# Side-chain changes in a nanobody against an ArsR family regulator

The target is an ArsR family transcriptional regulator from Actinomycetes.

Target sequence: MTETETLAPVAPLPTVLGALQDPVRLEMVRRLSNAGTAVRCGALYDVINKSTATHHFRILREAGIIERLVIDGHTCQRLRADDLESALPGVLPAIVDAANRASGD

Starting nanobody, numbered sequentially along the chain: EVQLVESGGGVVQPGGSLRLSCAASGFTFSDYRMSWVRQAPGKGPEWVSYIYQRGLYKRYADSVKGRFTISRDNSKNTLYLQMNSLRPEDTALYYCAKPYYDGYSGYDMLSSQGTLVTVSS

This is the structural model for those sequences.
């Protein structure tokens, strides 16, 4: 059963951009976009610790970029791509495309 | 077992239209971004379009923008591609694709069959 949480509204453009300017958060969003589905939290970071990752997830969630889900007892994150496109048309696709080019994807 | 079954291909003249369908089963369709990929004879796969879970976030390859429209109906587990103003270079085998993320990399998993679109005068 999917747990229902109240989602923050998508933040104004400066706040969304601020959330994405950090290289760790940009990489988290790039991975989520490439996955196209919910991803376990641990698959979204490599070298940082869990408490640091939790801080980054909170910033992304409060900006309205991701949502938290519990799937089969595991905490997962999912990109709120439709909500972002509704609020800020064209912004997320451009950023993800650029991030993928920089990483060689 | 994940299954993706395309239909709606056929032979049309340039300027014609076709609507492709992809029936999905074996997974929770509404949880996934879905894609169309095409492969022309003798060429590698070419990404055509994708659509996110609720149908608002969509992207198209430059070669099809303005002519093709991707859509989905989550109540029917079906992905669609409306193709208008078809050109001979749109001739290809069209596949729907489901994303796969193995914990390291993400990519699209194509069905095995596809549906053939032939545009010829």

All structures and outcomes here are computed predictions, untested by experiment.

## 1. Y52S

The Y52S variant is predicted to bind far less avidly than the starting design, our first reference. Binder Tyr52, in CDR2, hydrogen-bonds to the backbone of target Ser33 and rests against Ala81, bridging separate helices. With serine, the model finds no reliable binding arrangement, plausibly because so short a side chain cannot span that gap.

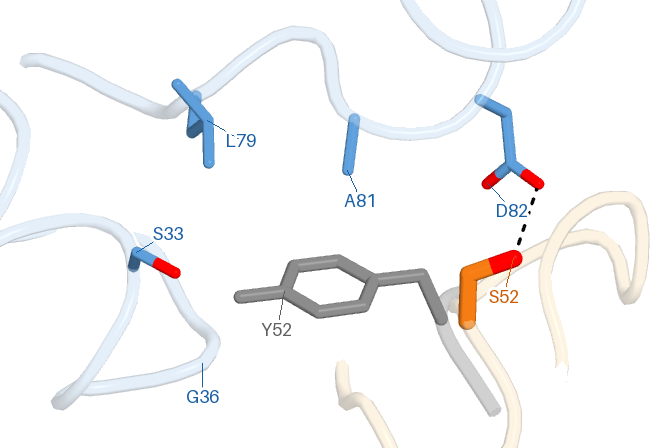
Y52S, with the old side chain in gray, the new one in orange, and target residues including Ser33 and Ala81 in blue. Each close-up shows one of several predicted models, with close polar atoms joined by dashes; the text counts only contacts that most of the models share.

## 2. Y52N

Here is what Y52N does in the prediction: it sharply lowers affinity. Asparagine can form hydrogen bonds, but it lacks the reach and broad ring with which tyrosine meets target Ser33 and Ala81. The binder's placement again becomes uncertain, and Tyr52 stays.

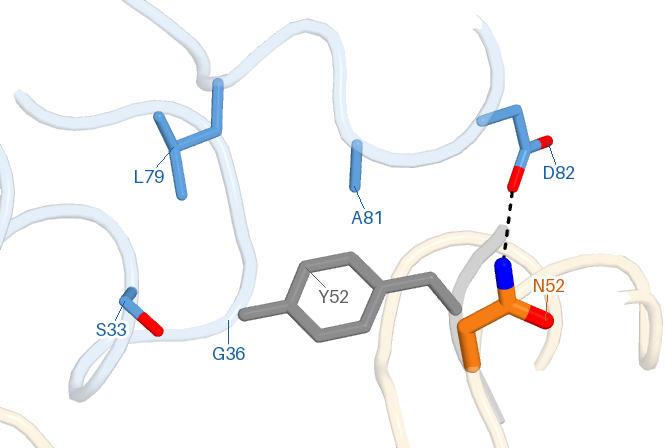
Y52N beside target Ser33, Gly36 and Ala81.

## 3. L56K

Per the model, L56K probably does not alter affinity much. Binder Leu56 lies against target Asp82 and hydrogen-bonds to it through the main chain, and lysine does both as well. Neighboring binder Tyr57 loses touch with target Glu85, at no evident cost. The reference is unchanged.

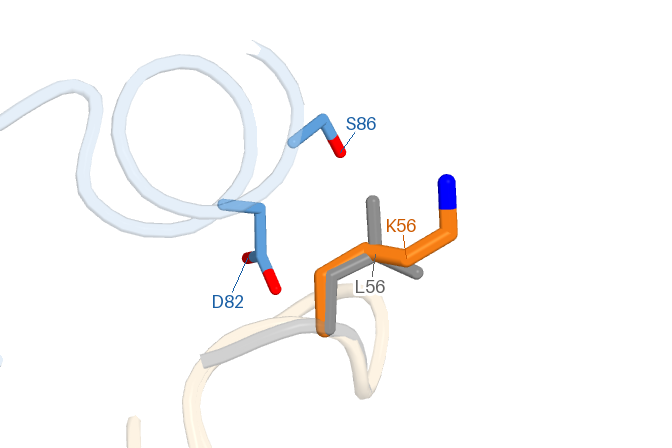
L56K with target Asp82 and Ser86.

## 4. Y57V

One would expect the Y57V variant to bind much more weakly than the reference. Binder Tyr57 covers a helical patch of target Ala81, Glu85, Leu92 and Pro93, while its backbone bonds to Asp82. The valine candidate cannot be placed with confidence. Hydrophobic character alone seems insufficient for a patch this wide, and Tyr57 is retained.

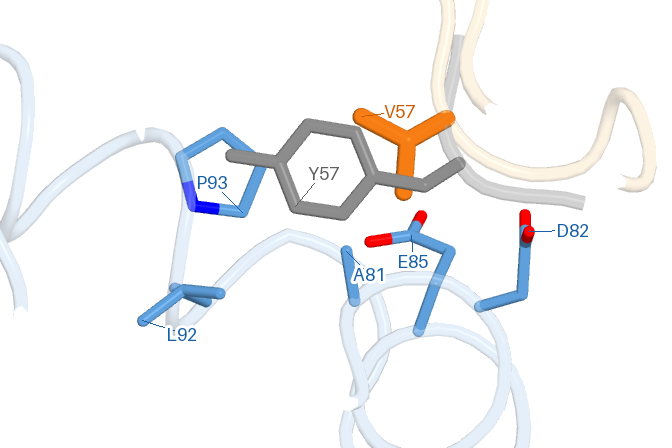
Y57V among target Ala81, Glu85, Leu92 and Pro93.

## 5. R54G

In the prediction, R54G looks like neither a better nor a worse binder than the reference. Glycine gives up binder Arg54's salt bridge to target Asp83 and its packing against Asp82, preserving only the backbone hydrogen bond to Asp82. The salt bridge may be worth little, as is common when water competes for the charges. The reference keeps arginine.

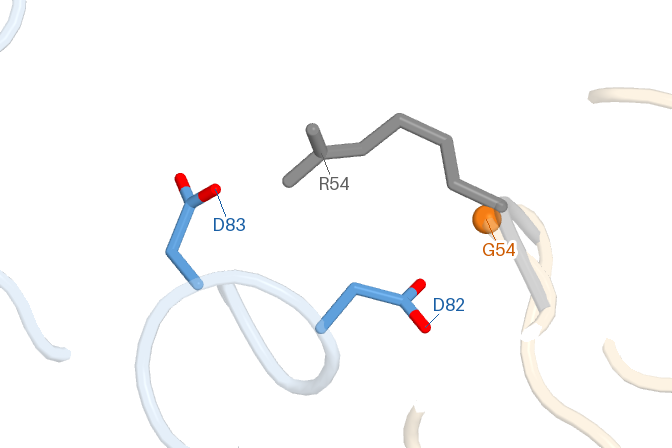
R54G with target Asp82 and Asp83.

## 6. Y52Q

Carrying Y52Q, the binder forms a predicted interaction far weaker than that of the reference. Glutamine is longer than serine or asparagine, yet it too yields no dependable complex. Extra polar reach apparently cannot replace the ring lying between target Ser33 and Ala81, and the change is dropped.

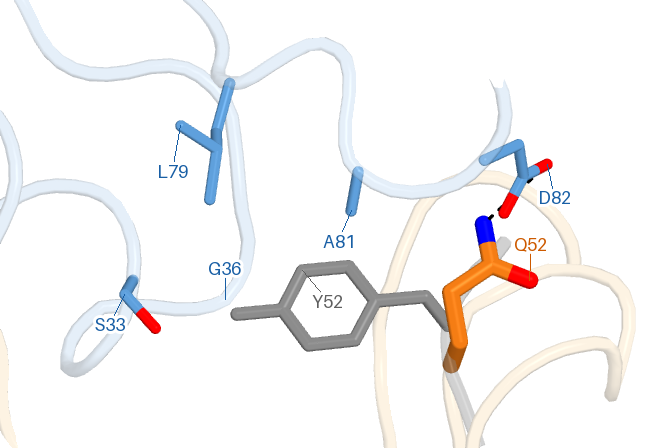
Y52Q near target Ser33, Leu79 and Ala81.

## 7. G106Y

The G106Y variant is likely, by computation, to bind more avidly than the reference. Binder Gly106, in CDR3, only grazes target Asn34. Tyrosine spreads across target Ala35, Thr37 and Val39 and hydrogen-bonds to the backbone of Arg40, a natural fit for a loop offering small side chains and accessible peptide groups.

Other contacts adjust. Binder Pro99 now meets target Thr37, and binder Tyr101 trades target Val39 for Arg40. Backbone hydrogen bonds from binder Asp31 to target Thr37 and from binder Gly55 to target Asp82 disappear. The gains appear to outweigh these losses, and this candidate becomes the reference.

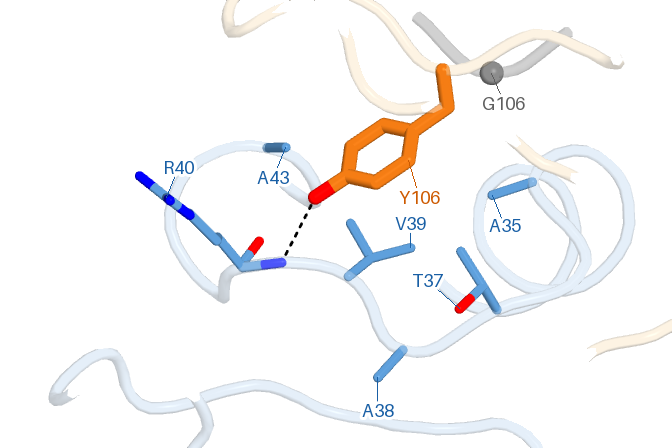
G106Y, with the old binder laid onto the new pose, beside target Ala35, Thr37, Val39 and Arg40.

## 8. R33W

The modelled effect of R33W is a steep fall in affinity. Binder Arg33, in CDR1, hydrogen-bonds to the backbone of target Ser33 and Asn34 near a helix end, and meets Gly36 through packing and a main-chain bond. Tryptophan lies against target Gly36 and Thr37 but makes none of those bonds.

The binder also shifts. Its Tyr50 takes over from Tyr52 in bonding to target Ser33, while its Arg59 and Pro99 leave target Pro93 and Gly36, respectively. Arginine's hydrogen-bond donors probably suit the free carbonyls of a helix end, so new packing is a poor exchange. Arg33 stays.

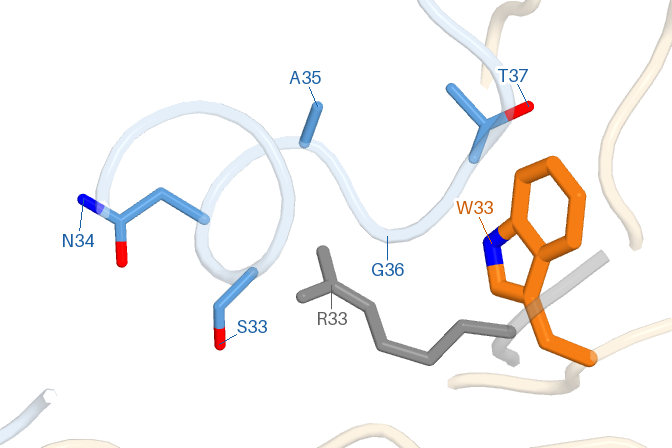
R33W with target Ser33, Asn34, Gly36 and Thr37.

## 9. Y106R

According to the model, Y106R probably lowers affinity by a wide margin. Arginine contacts target Asn34 and Ala35 and bonds to the Asn34 backbone, abandoning tyrosine's contacts with Thr37, Val39 and Arg40. Binder Tyr101 regains target Val39, but a flexible, charged chain seems a poor substitute for a ring across this loop. Tyr106 is kept.

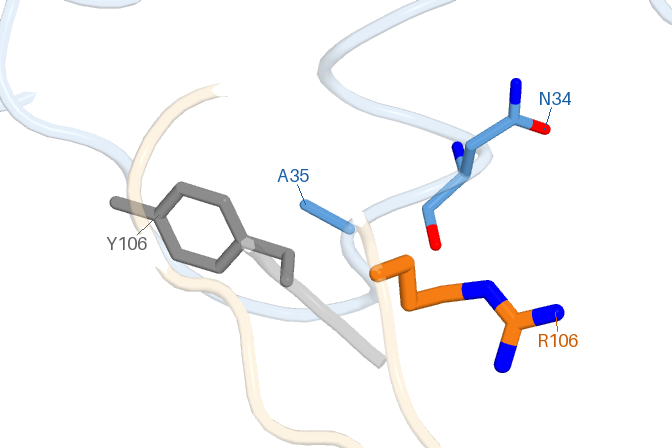
Y106R, with the old binder laid onto the new pose, beside target Asn34 and Ala35.

## 10. R54G

With Tyr106 now present, one would expect R54G to bind about as tightly as the reference. The salt bridge to target Asp83 and the packing against Asp82 vanish again, while the backbone bond survives. Binder Tyr52 gains contact with target Leu79, and binder Gly55 recovers its bond to target Asp82. The arginine side chain looks dispensable in both backgrounds, though the change is not carried forward.

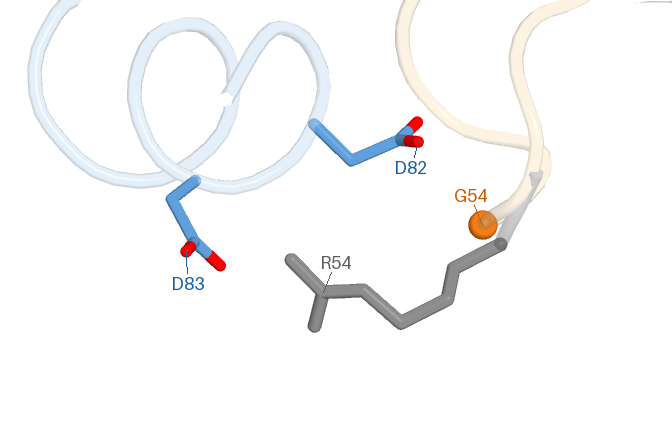
R54G beside target Asp82 and Asp83.

## 11. L56R

As modelled, the L56R variant looks no better and no worse than the reference. Arginine preserves leucine's contacts with target Asp82 and adds a hydrogen bond to Ser86, while binder Gly55 again bonds to target Asp82. Extra hydrogen bonds need not help, perhaps because they merely replace bonds to water. Leu56 remains.

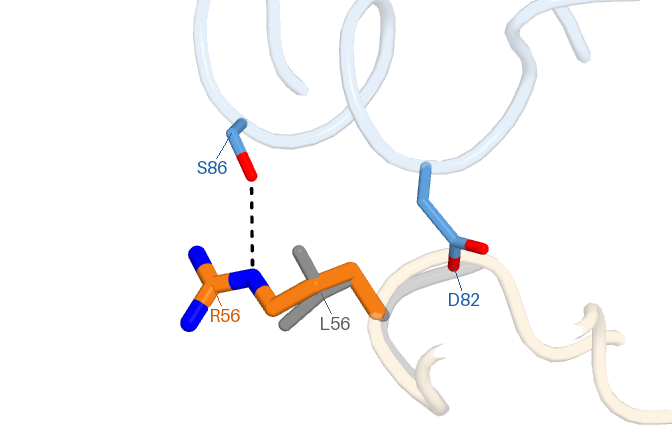
L56R with target Asp82 and Ser86.

## 12. Y52H

With Y52H, the computed interaction is much weaker than that of the reference. No trustworthy arrangement emerges, so histidine's contacts cannot be interpreted. Although aromatic, it is smaller and more polar than tyrosine, and may be unable to cover target Ala81 while reaching the Ser33 backbone. The reference stands.

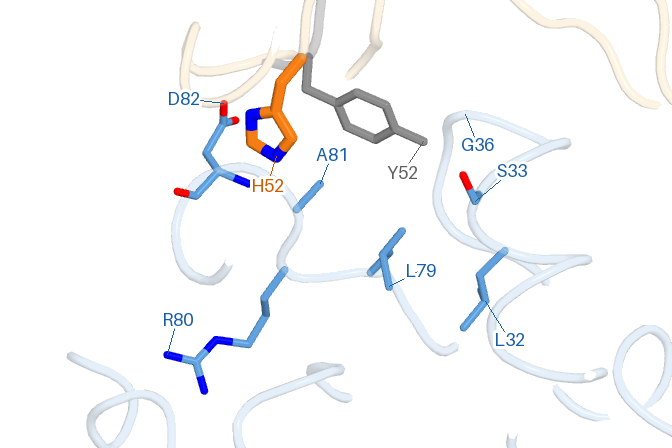
Y52H, with the variant laid onto the earlier design's pose, near target Ser33, Leu79 and Ala81.

## 13. Q53Y

The Q53Y variant is predicted to bind more avidly than the reference. In that reference, binder Gln53 makes a backbone hydrogen bond to target Asp82. Tyrosine keeps it and also settles against Arg78 on a target strand, while binder Gly55 regains its bond to target Asp82. Aromatic rings pair well with arginine's flat, charged head and its aliphatic stem, which may explain the gain. This candidate, carrying Tyr53 and Tyr106, is the new reference.

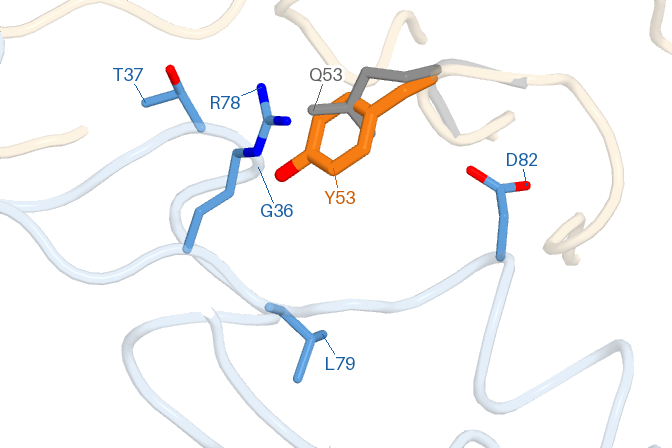
Q53Y among target Gly36, Arg78 and Asp82.

## 14. Y52S

Here is what Y52S does to the updated binder: it greatly lowers predicted affinity. Binder Tyr52 now touches target Leu79 as well as Ala81, and still bonds to the Ser33 backbone. Serine once more leaves the binding mode unresolved, suggesting that the added rings elsewhere cannot compensate. Tyr52 is retained.

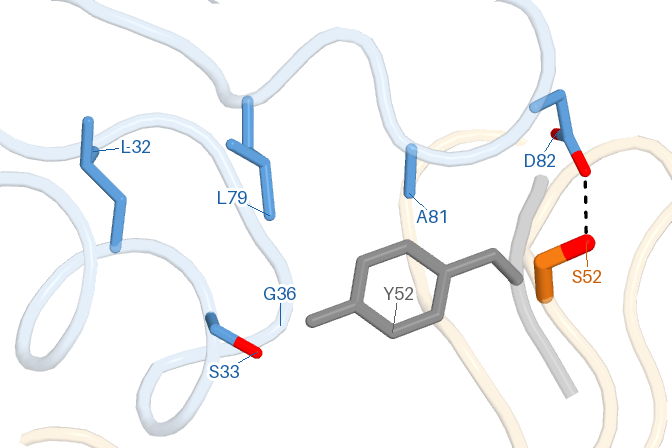
Y52S with target Ser33, Leu79 and Ala81.

## 15. Y106L

Per the model, Y106L probably lowers affinity. Leucine holds on to target Ala35 but loses Thr37, Val39 and the hydrogen bond to the Arg40 backbone. The setback is milder than with arginine, although the references differ. A nonpolar side chain seems to do only part of tyrosine's job, and Tyr106 stays.

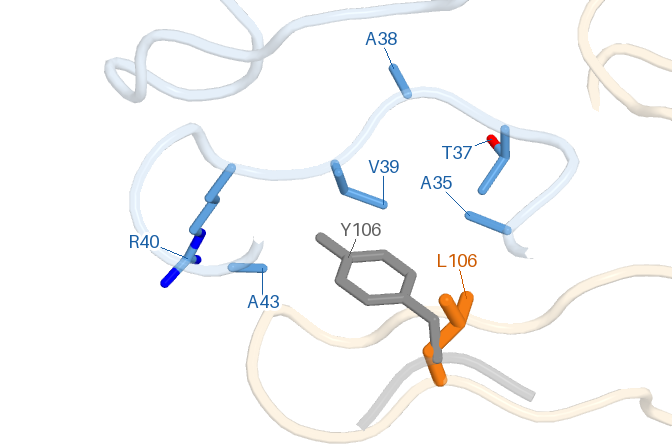
Y106L beside target Ala35, Thr37, Val39 and Arg40.

## 16. Y53F

One would expect the Y53F variant to bind more tightly than the reference. Phenylalanine, like tyrosine, rests against target Arg78 and bonds to Asp82 through its backbone, so the contacts do not explain the gain. One possibility is that tyrosine's hydroxyl sheds water without finding a partner. This candidate becomes the reference.

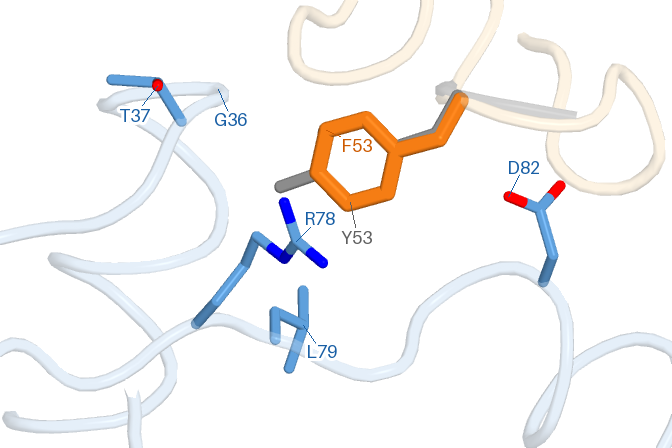
Y53F among target Gly36, Arg78 and Asp82.

## The resulting design

The best candidate overall differs from the start by Q53F and G106Y. It is predicted to bind far better than the starting nanobody, and its interface is modelled with confidence.

Final sequence: EVQLVESGGGVVQPGGSLRLSCAASGFTFSDYRMSWVRQAPGKGPEWVSYIYFRGLYKRYADSVKGRFTISRDNSKNTLYLQMNSLRPEDTALYYCAKPYYDGYSYYDMLSSQGTLVTVSS

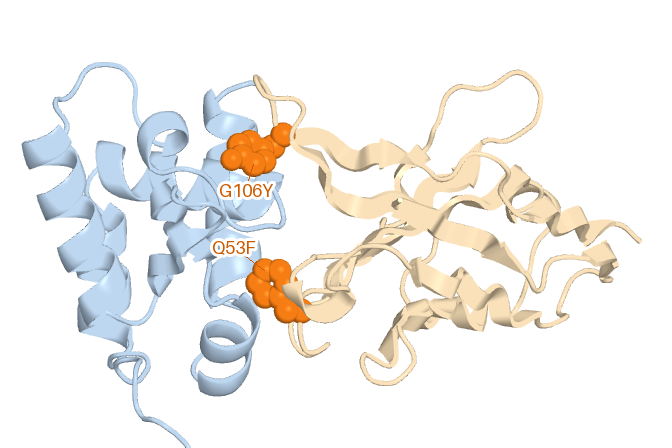
The whole final complex, with the target in pale blue, the binder in pale orange, and binder Phe53 and Tyr106 as orange spheres.

## What this target wants from a binder

The predictions favor aromatic rings against the target surface, together with hydrogen bonds to its backbone. Binder Tyr52 links target Ser33 to Ala81, binder Tyr57 covers target Ala81, Leu92 and Pro93, and binder Tyr106 lies along the target from Ala35 to Arg40. Binder position 53 favors a ring against target Arg78, with phenylalanine ahead of tyrosine. Binder Arg33 supplies donors to the backbone of target Ser33 and Asn34.

Binder positions 54 and 56 tolerate the changes tried, probably because their hydrogen bonds to target Asp82 come from the main chain. The predictions argue against smaller polar residues or histidine at binder position 52, valine at 57, tryptophan at 33, and glycine, leucine or arginine at 106.